Mutations in a nanobody against a TusA family sulfurtransferase

The starting design was a 123-residue nanobody that lay along strands of its target, a TusA family sulfurtransferase from Maribrevibacterium harenarium. All structures and outcomes described here were computed, not measured. Numbering is sequential along each chain rather than by an antibody scheme.

Target: MVMLQTELEYDLLVDAREDRCPMPLLKAKLALAKCQPGQIICLMATDEGSLQDVPRYLDMVSHRLLEQAMVEDCCYFLIEKGVA

Starting binder: QVQLVESGGGLVQAGGSLRLSCAASGFTYSTYRMGWYRQAPGKEREFVAAINVRGGHTYYADSVKGRFTISRDNAKNTVYLQMNSLKPEDTAVYYCAVREISISGPPRFTDYWGQGTQVTVSS

Predicted starting complex, target first:
Amino acid sequence: MVMLQTELEYDLLVDAREDRCPMPLLKAKLALAKCQPGQIICLMATDEGSLQDVPRYLDMVSHRLLEQAMVEDCCYFLIEKGVA
Amino acid sequence: QVQLVESGGGLVQAGGSLRLSCAASGFTYSTYRMGWYRQAPGKEREFVAAINVRGGHTYYADSVKGRFTISRDNAKNTVYLQMNSLKPEDTAVYYCAVREISISGPPRFTDYWGQGTQVTVSS
């Protein structure tokens, strides 16, 4: 049996696993500022405050949260740069 | 090797119920989301339902909300789709989907798809 598989791509990795609030969100904002619309960053964060701040921020802007995965106390966000 | 085995499909009259199962095995890395998609003849594959492995949060397409329930058995690594109040419009091949993340290097996100199980709802 051959399993069909596909990969979710991203353009830039933002490693904020050793940062505390507000640094993970700030690093994500800076990375998104360097992106063209449609490009995707992967943010890695562990800080509990930042895990709430990232989705909250994305609700207020045009960027799109594509994925949020929690593995071994690290959250992995895939965020697509929007137009504004 | 990765395997996704769907079961529980079949023929049912409108208003009836079916329960789909998908048993997942063989993953090297962390699976973090499991779900179901469906594809009717001549149409594109569409999202039906998903559940997060951690926390158990569920997501549903508008067309199935209130009729379908997704659930998961952690011990068996198996996801279920309870389909109630079935309509002819629900007729499709239903595919199990699993998302895996590898963290042994830069994060890699991979979707795996089952072969599908036919659900046919007659009038």

Binder residues Phe109, Asp111 and Trp113 made backbone hydrogen bonds with target Leu8, Thr6 and Leu4, respectively. In CDR3, Pro107 and Phe109 rested on a largely hydrophobic surface around target Cys42 and Tyr76. Target Glu67 was met by binder Tyr32, Arg33 and Arg99. Each step mutated the best design so far and was compared with it.

With S30F/R99M/I103F/F109P, the binder was predicted to bind far less avidly, and it had no reliable pose. Proline lacks both the backbone NH and the aromatic ring of Phe109, while methionine cannot keep the salt bridge from Arg99 to target Glu67. Either could have contributed, as could the bulkier residues at 30 and 103.

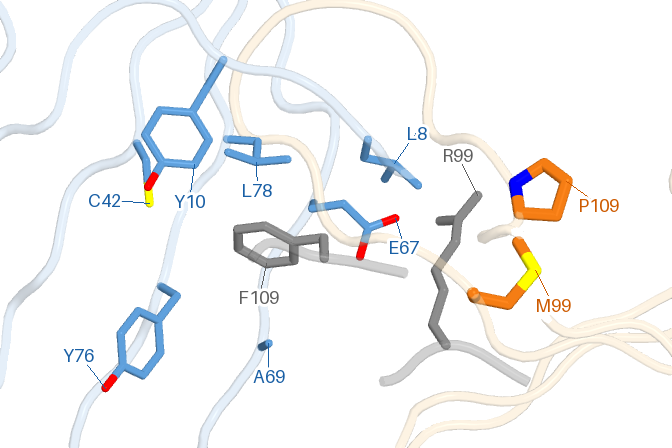
F109P and R99M overlaid on the earlier pose near target Leu8, Glu67 and Tyr76, with old side chains gray, new ones orange and target residues blue. Dashes in these pictures mark polar contacts in a single prediction; the text counts only contacts that most of the models share.

Y32M, compared with the starting design, produced looser predicted binding and an uncertain placement. Tyr32 in CDR1 had hydrogen-bonded to target Glu67 and lain against Ala69. Methionine offers neither a hydroxyl nor a flat ring.

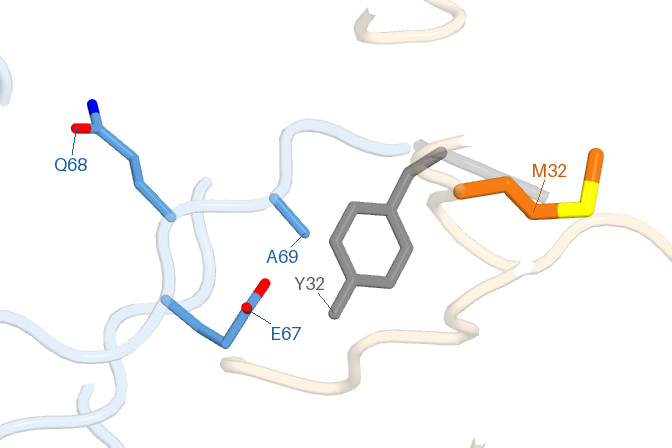
Y32M overlaid on the earlier pose beside target Glu67, Gln68 and Ala69.

For the Y32R/I101L/T110V/D111S variant, predicted binding deteriorated sharply, with no dependable pose. The replaced residues had touched target Glu67, Tyr76, Gln5 and Thr6. Arginine could in principle pair with Glu67, but did not rescue this combination.

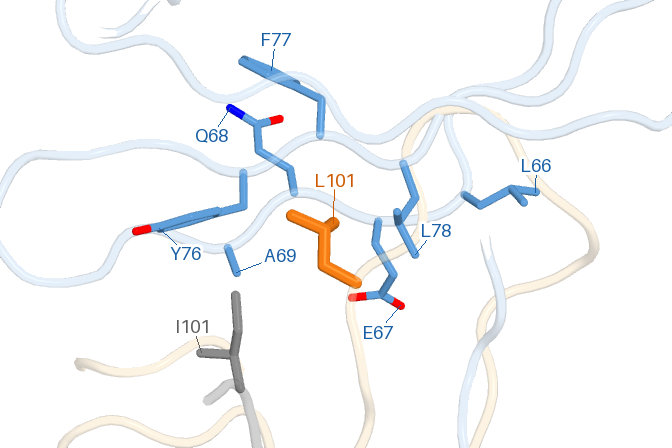
I101L overlaid on the earlier pose near target Ala69, Tyr76 and Leu78.

S30Y/I101L/I103T/F109L made predicted binding much weaker and left the pose unresolved. Phe109 had filled the space among target Leu8, Tyr10, Cys42, Tyr76 and Leu78, which the smaller leucine may cover poorly. Both isoleucines facing target Tyr76 and the serine on target Val71 changed too, so the cause was not isolated.

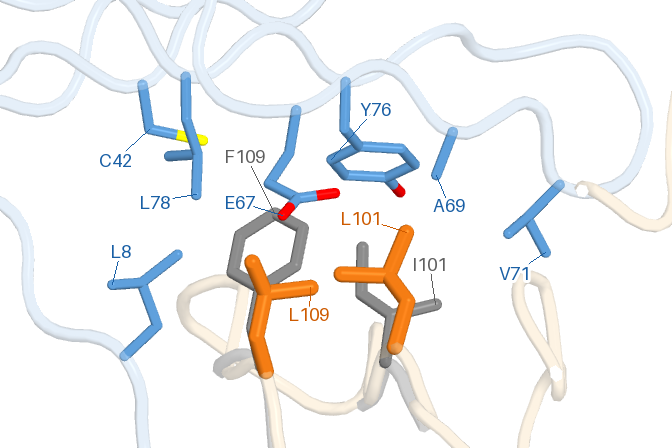
F109L and I101L near target Leu8, Cys42, Tyr76 and Leu78.

With S30F/R33Y/R99Y, predicted binding went down steeply, and the binder could not be placed with confidence. Tyrosines replaced both arginines that had paired with target Glu67, probably leaving that acid without a countercharge.

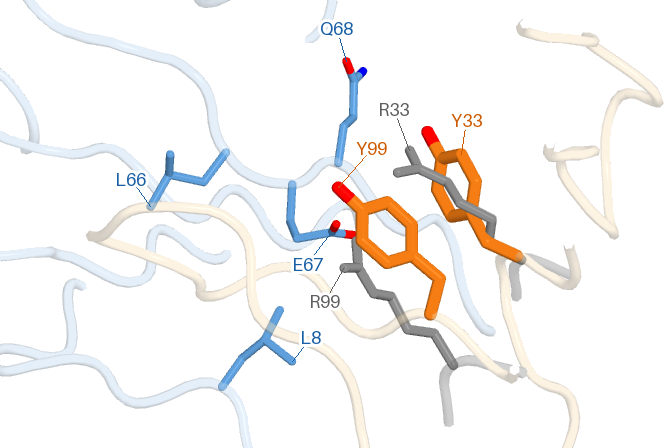
R33Y and R99Y overlaid on the earlier pose near target Leu8 and Glu67.

With R99M/P106V/R108K, the binder was expected to bind far less avidly and again lacked a credible pose. The charge facing target Glu67 from position 99 was removed, whereas the one facing target Glu7 from position 108 was kept. Pro106 had only grazed the target, but its rigidity may have shaped CDR3.

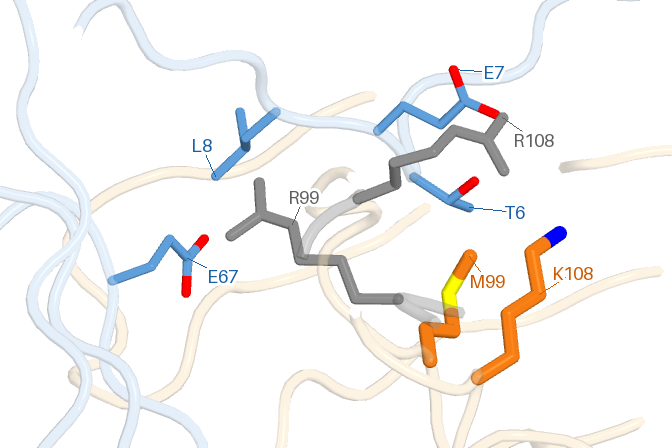
R99M and R108K near target Glu7, Leu8 and Glu67.

Y32G/I103L/T110K produced looser modelled binding. Gly32 lost the tyrosine's contacts, and binder Arg33 lost its salt bridge to target Glu67. Leu103 touched target Val71 instead of Tyr76, while Lys110 stayed on target Gln5. The reduced contact around Glu67 was a plausible cause.

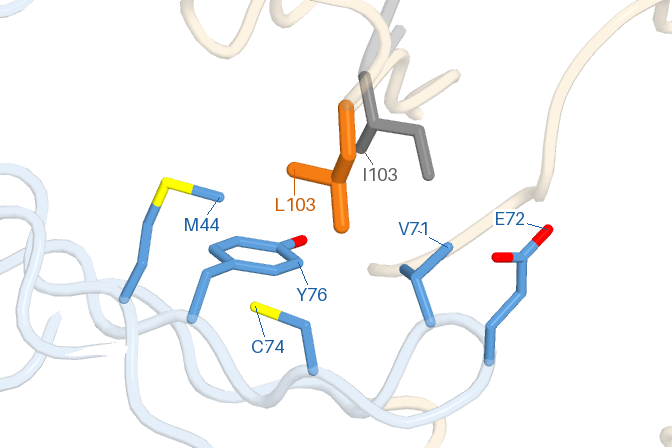
I103L near target Met44, Val71 and Tyr76.

For the Y32M/I101L/F109L variant, predicted binding deteriorated greatly, and no trustworthy pose emerged. Y32M had already been unfavorable alone. The larger drop here suggested a further cost from one or both leucines at positions that had faced target Tyr76.

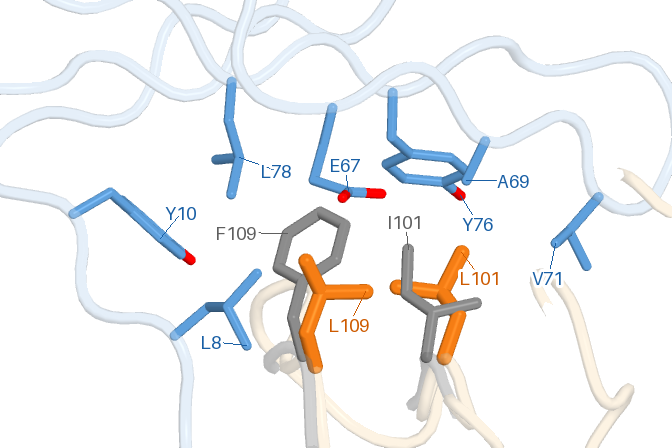
F109L and I101L overlaid on the earlier pose near target Leu8, Tyr76 and Leu78.

Y32F made predicted binding much weaker, with the placement in doubt. Only the hydroxyl was removed, which pointed to the hydrogen bond with target Glu67 as an important part of the tyrosine's role.

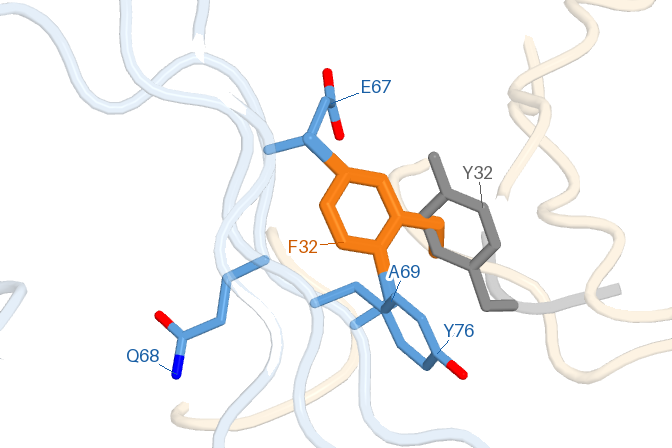
Y32F beside target Glu67, Gln68 and Ala69.

With D111E, predicted binding went up, and this variant became the best design so far. At the end of CDR3, Glu111 kept the backbone hydrogen bond to target Thr6, while binder Arg33 lost its salt bridge to target Glu67. The contacts did not explain the gain, but suggested that this bridge was dispensable.

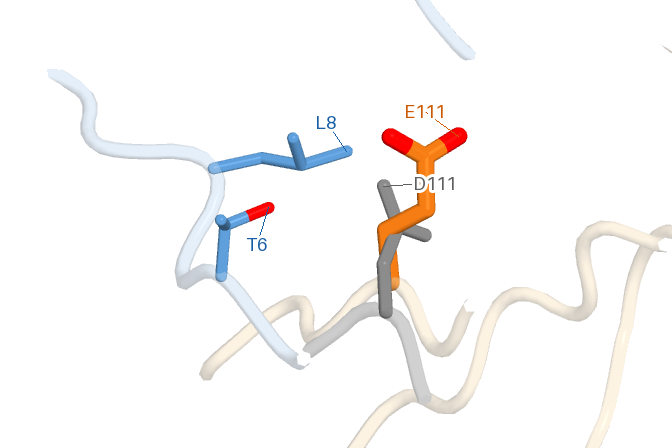
D111E beside target Thr6 and Leu8.

With S30T, the binder was predicted to bind about as before, and the mutation was not kept. Threonine rested on target Val71 as serine had, so its extra methyl group apparently added little.

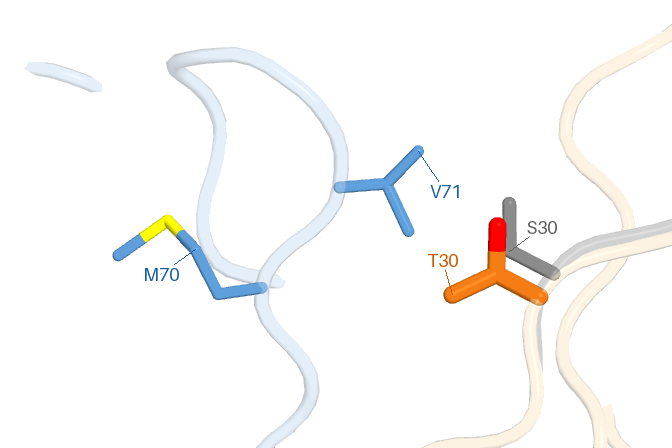
S30T beside target Met70 and Val71.

R54Y/E111L/Y112F, compared with the D111E design, produced tighter predicted binding, and all three mutations were carried forward. Tyr54 in CDR2 still lay on target Met70, Leu111 kept the backbone bond to target Thr6, and Phe112 still touched target Val2 and Gln5. Binder Arg99 lost contact with target Leu8. Less polar side chains may suit these partly hydrophobic surroundings, though no single mutation could be credited.

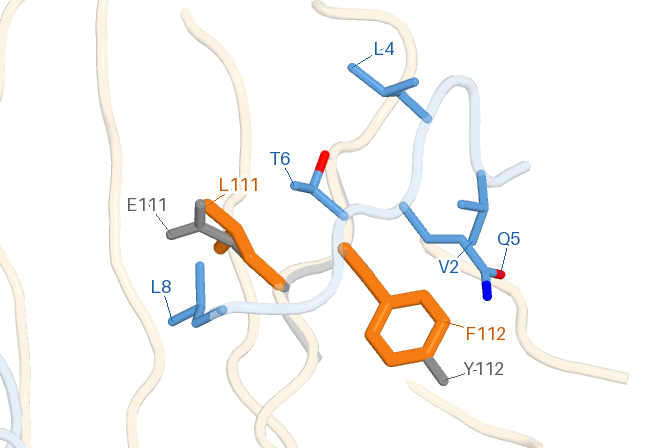
E111L and Y112F near target Val2, Gln5, Thr6 and Leu8.

For the I103T variant, predicted binding deteriorated. Threonine touched target Tyr76 as isoleucine had. It offers less nonpolar surface, but the contacts alone did not account for the decline.

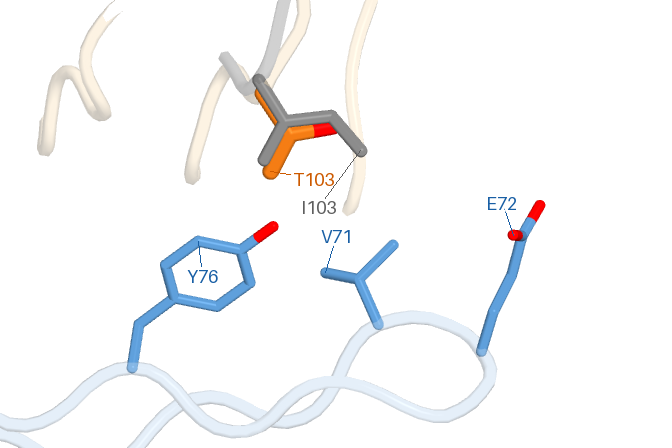
I103T near target Val71, Glu72 and Tyr76.

Y32F/Y54R/P106R/F112Y made predicted binding weaker. Arg54 formed a salt bridge with target Asp73, Arg106 reached target Tyr10, and Tyr112 kept the same partners. Phe32 spread over target Glu67, Gln68 and Ala69 but lost the hydrogen bond, a loss that may have outweighed the added contacts.

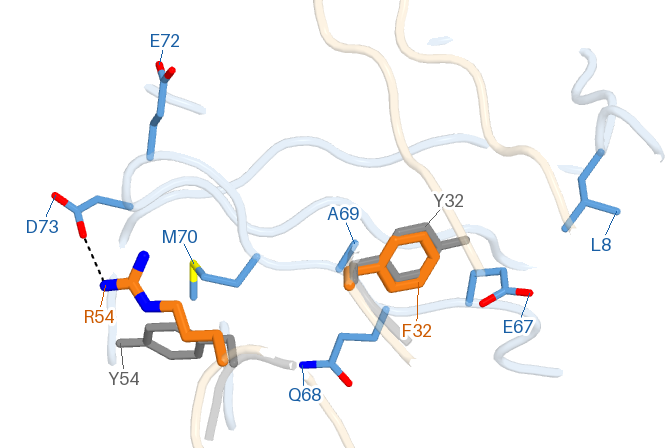
Y32F and Y54R near target Glu67, Ala69, Met70 and Asp73.

With T31V/M34E/L111D/F112Y, predicted binding went down sharply. Positions 111 and 112 kept their contacts, and 31 and 34 had no consistent ones before or after, but binder Ile101 lost its hold on target Ala69. Met34 normally points into a nanobody's core, where a charge could disturb the loops. The return of aspartate at 111 may also have hurt.

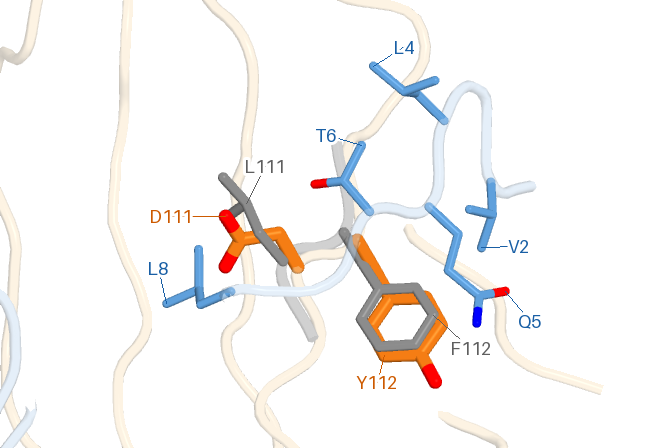
L111D and F112Y near target Val2, Gln5 and Thr6.

With Y32F alone, now on the improved background, the binder was predicted to bind less avidly. The ring lay against target Glu67 and Ala69 without the hydrogen bond, and binder Ser30 lost contact with target Val71. This again implicated the hydroxyl.

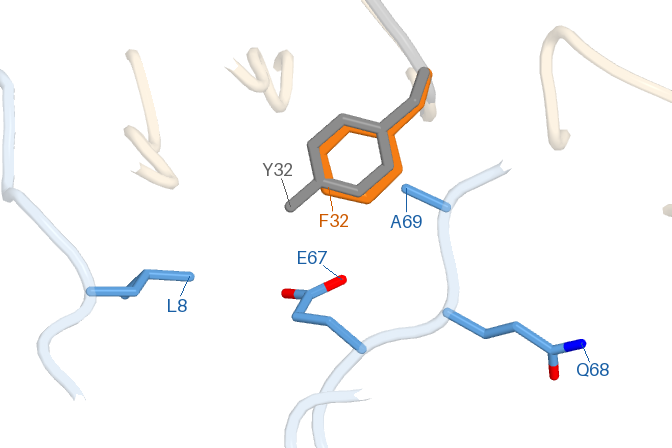
Y32F near target Glu67, Gln68 and Ala69.

S30T/T31V/R99K/I103T produced tighter predicted binding and became the best design so far. Lys99 preserved the salt bridge to target Glu67, Thr30 stayed on target Val71, and Thr103 touched Val71 as well as target Tyr76. Val31 made no lasting contact. Since S30T alone had been neutral and I103T alone unfavorable, the gain presumably came from T31V, R99K or the combination.

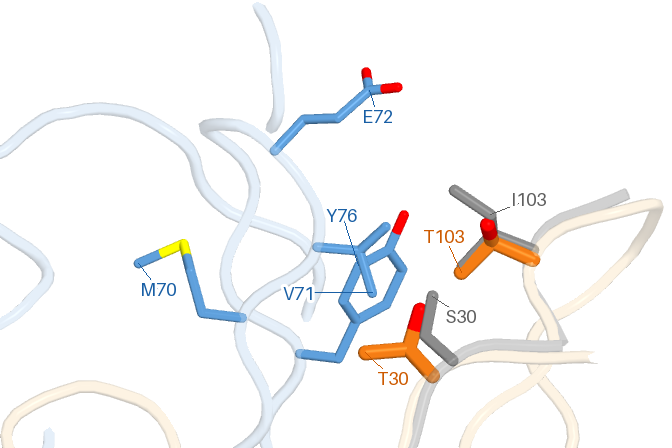
I103T and S30T near target Met70, Val71 and Tyr76.

For the Y54R/F109R/F112L variant, predicted binding deteriorated severely, and no convincing pose remained. Arginine at 109 would put a charge into the hydrophobic site around target Leu8 and Leu78. This was the likeliest cause, although the aromatic rings on target Met70 and Gln5 were also removed.

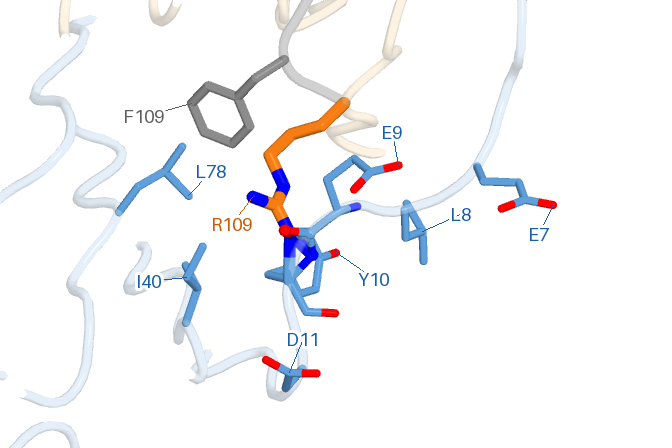
F109R near target Leu8, Tyr10, Ile40 and Leu78.

The best design overall carried S30T/T31V/R54Y/R99K/I103T/D111L/Y112F relative to the start. It was predicted to bind far better than the starting design, with a confidently modelled interface.

Final binder: QVQLVESGGGLVQAGGSLRLSCAASGFTYTVYRMGWYRQAPGKEREFVAAINVYGGHTYYADSVKGRFTISRDNAKNTVYLQMNSLKPEDTAVYYCAVKEISTSGPPRFTLFWGQGTQVTVSS

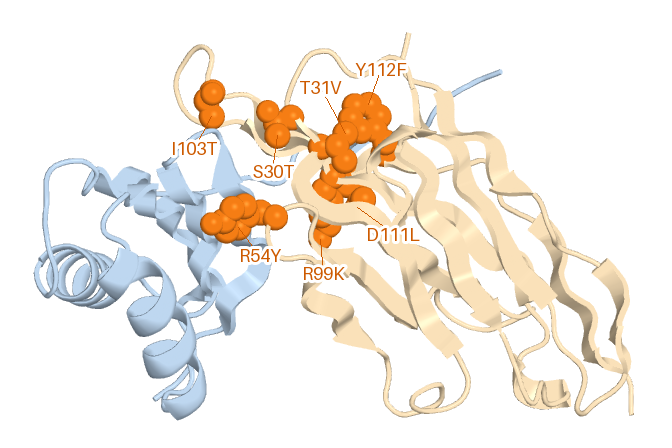
The final complex, with the target pale blue, the binder pale orange and side chains that differ from the start as orange spheres.

The predictions favored a binder that pairs its backbone with target Leu4, Thr6 and Leu8 through positions 113, 111 and 109, and covers the hydrophobic surface around target Tyr76 with Ile101, Pro107 and Phe109. Every variant replacing Phe109 fared far worse, although each carried other mutations and Pro107 was never varied. At target Glu67, they favored tyrosine at binder position 32, hydroxyl included, and arginine or lysine at 99. Salt bridges from binder positions 33, 54 and 108 were absent from the final design.

Elsewhere, the predictions favored serine or threonine at 30 against target Val71, and glutamate over aspartate at 111. Tyr54, Leu111 and Phe112 were favored as a group, and Thr103 only alongside other mutations. They argued against any tested replacement of Tyr32 and, less directly, against a smaller or charged residue at 109, an uncharged one at 99, a large aromatic at 30 and a charge at 34.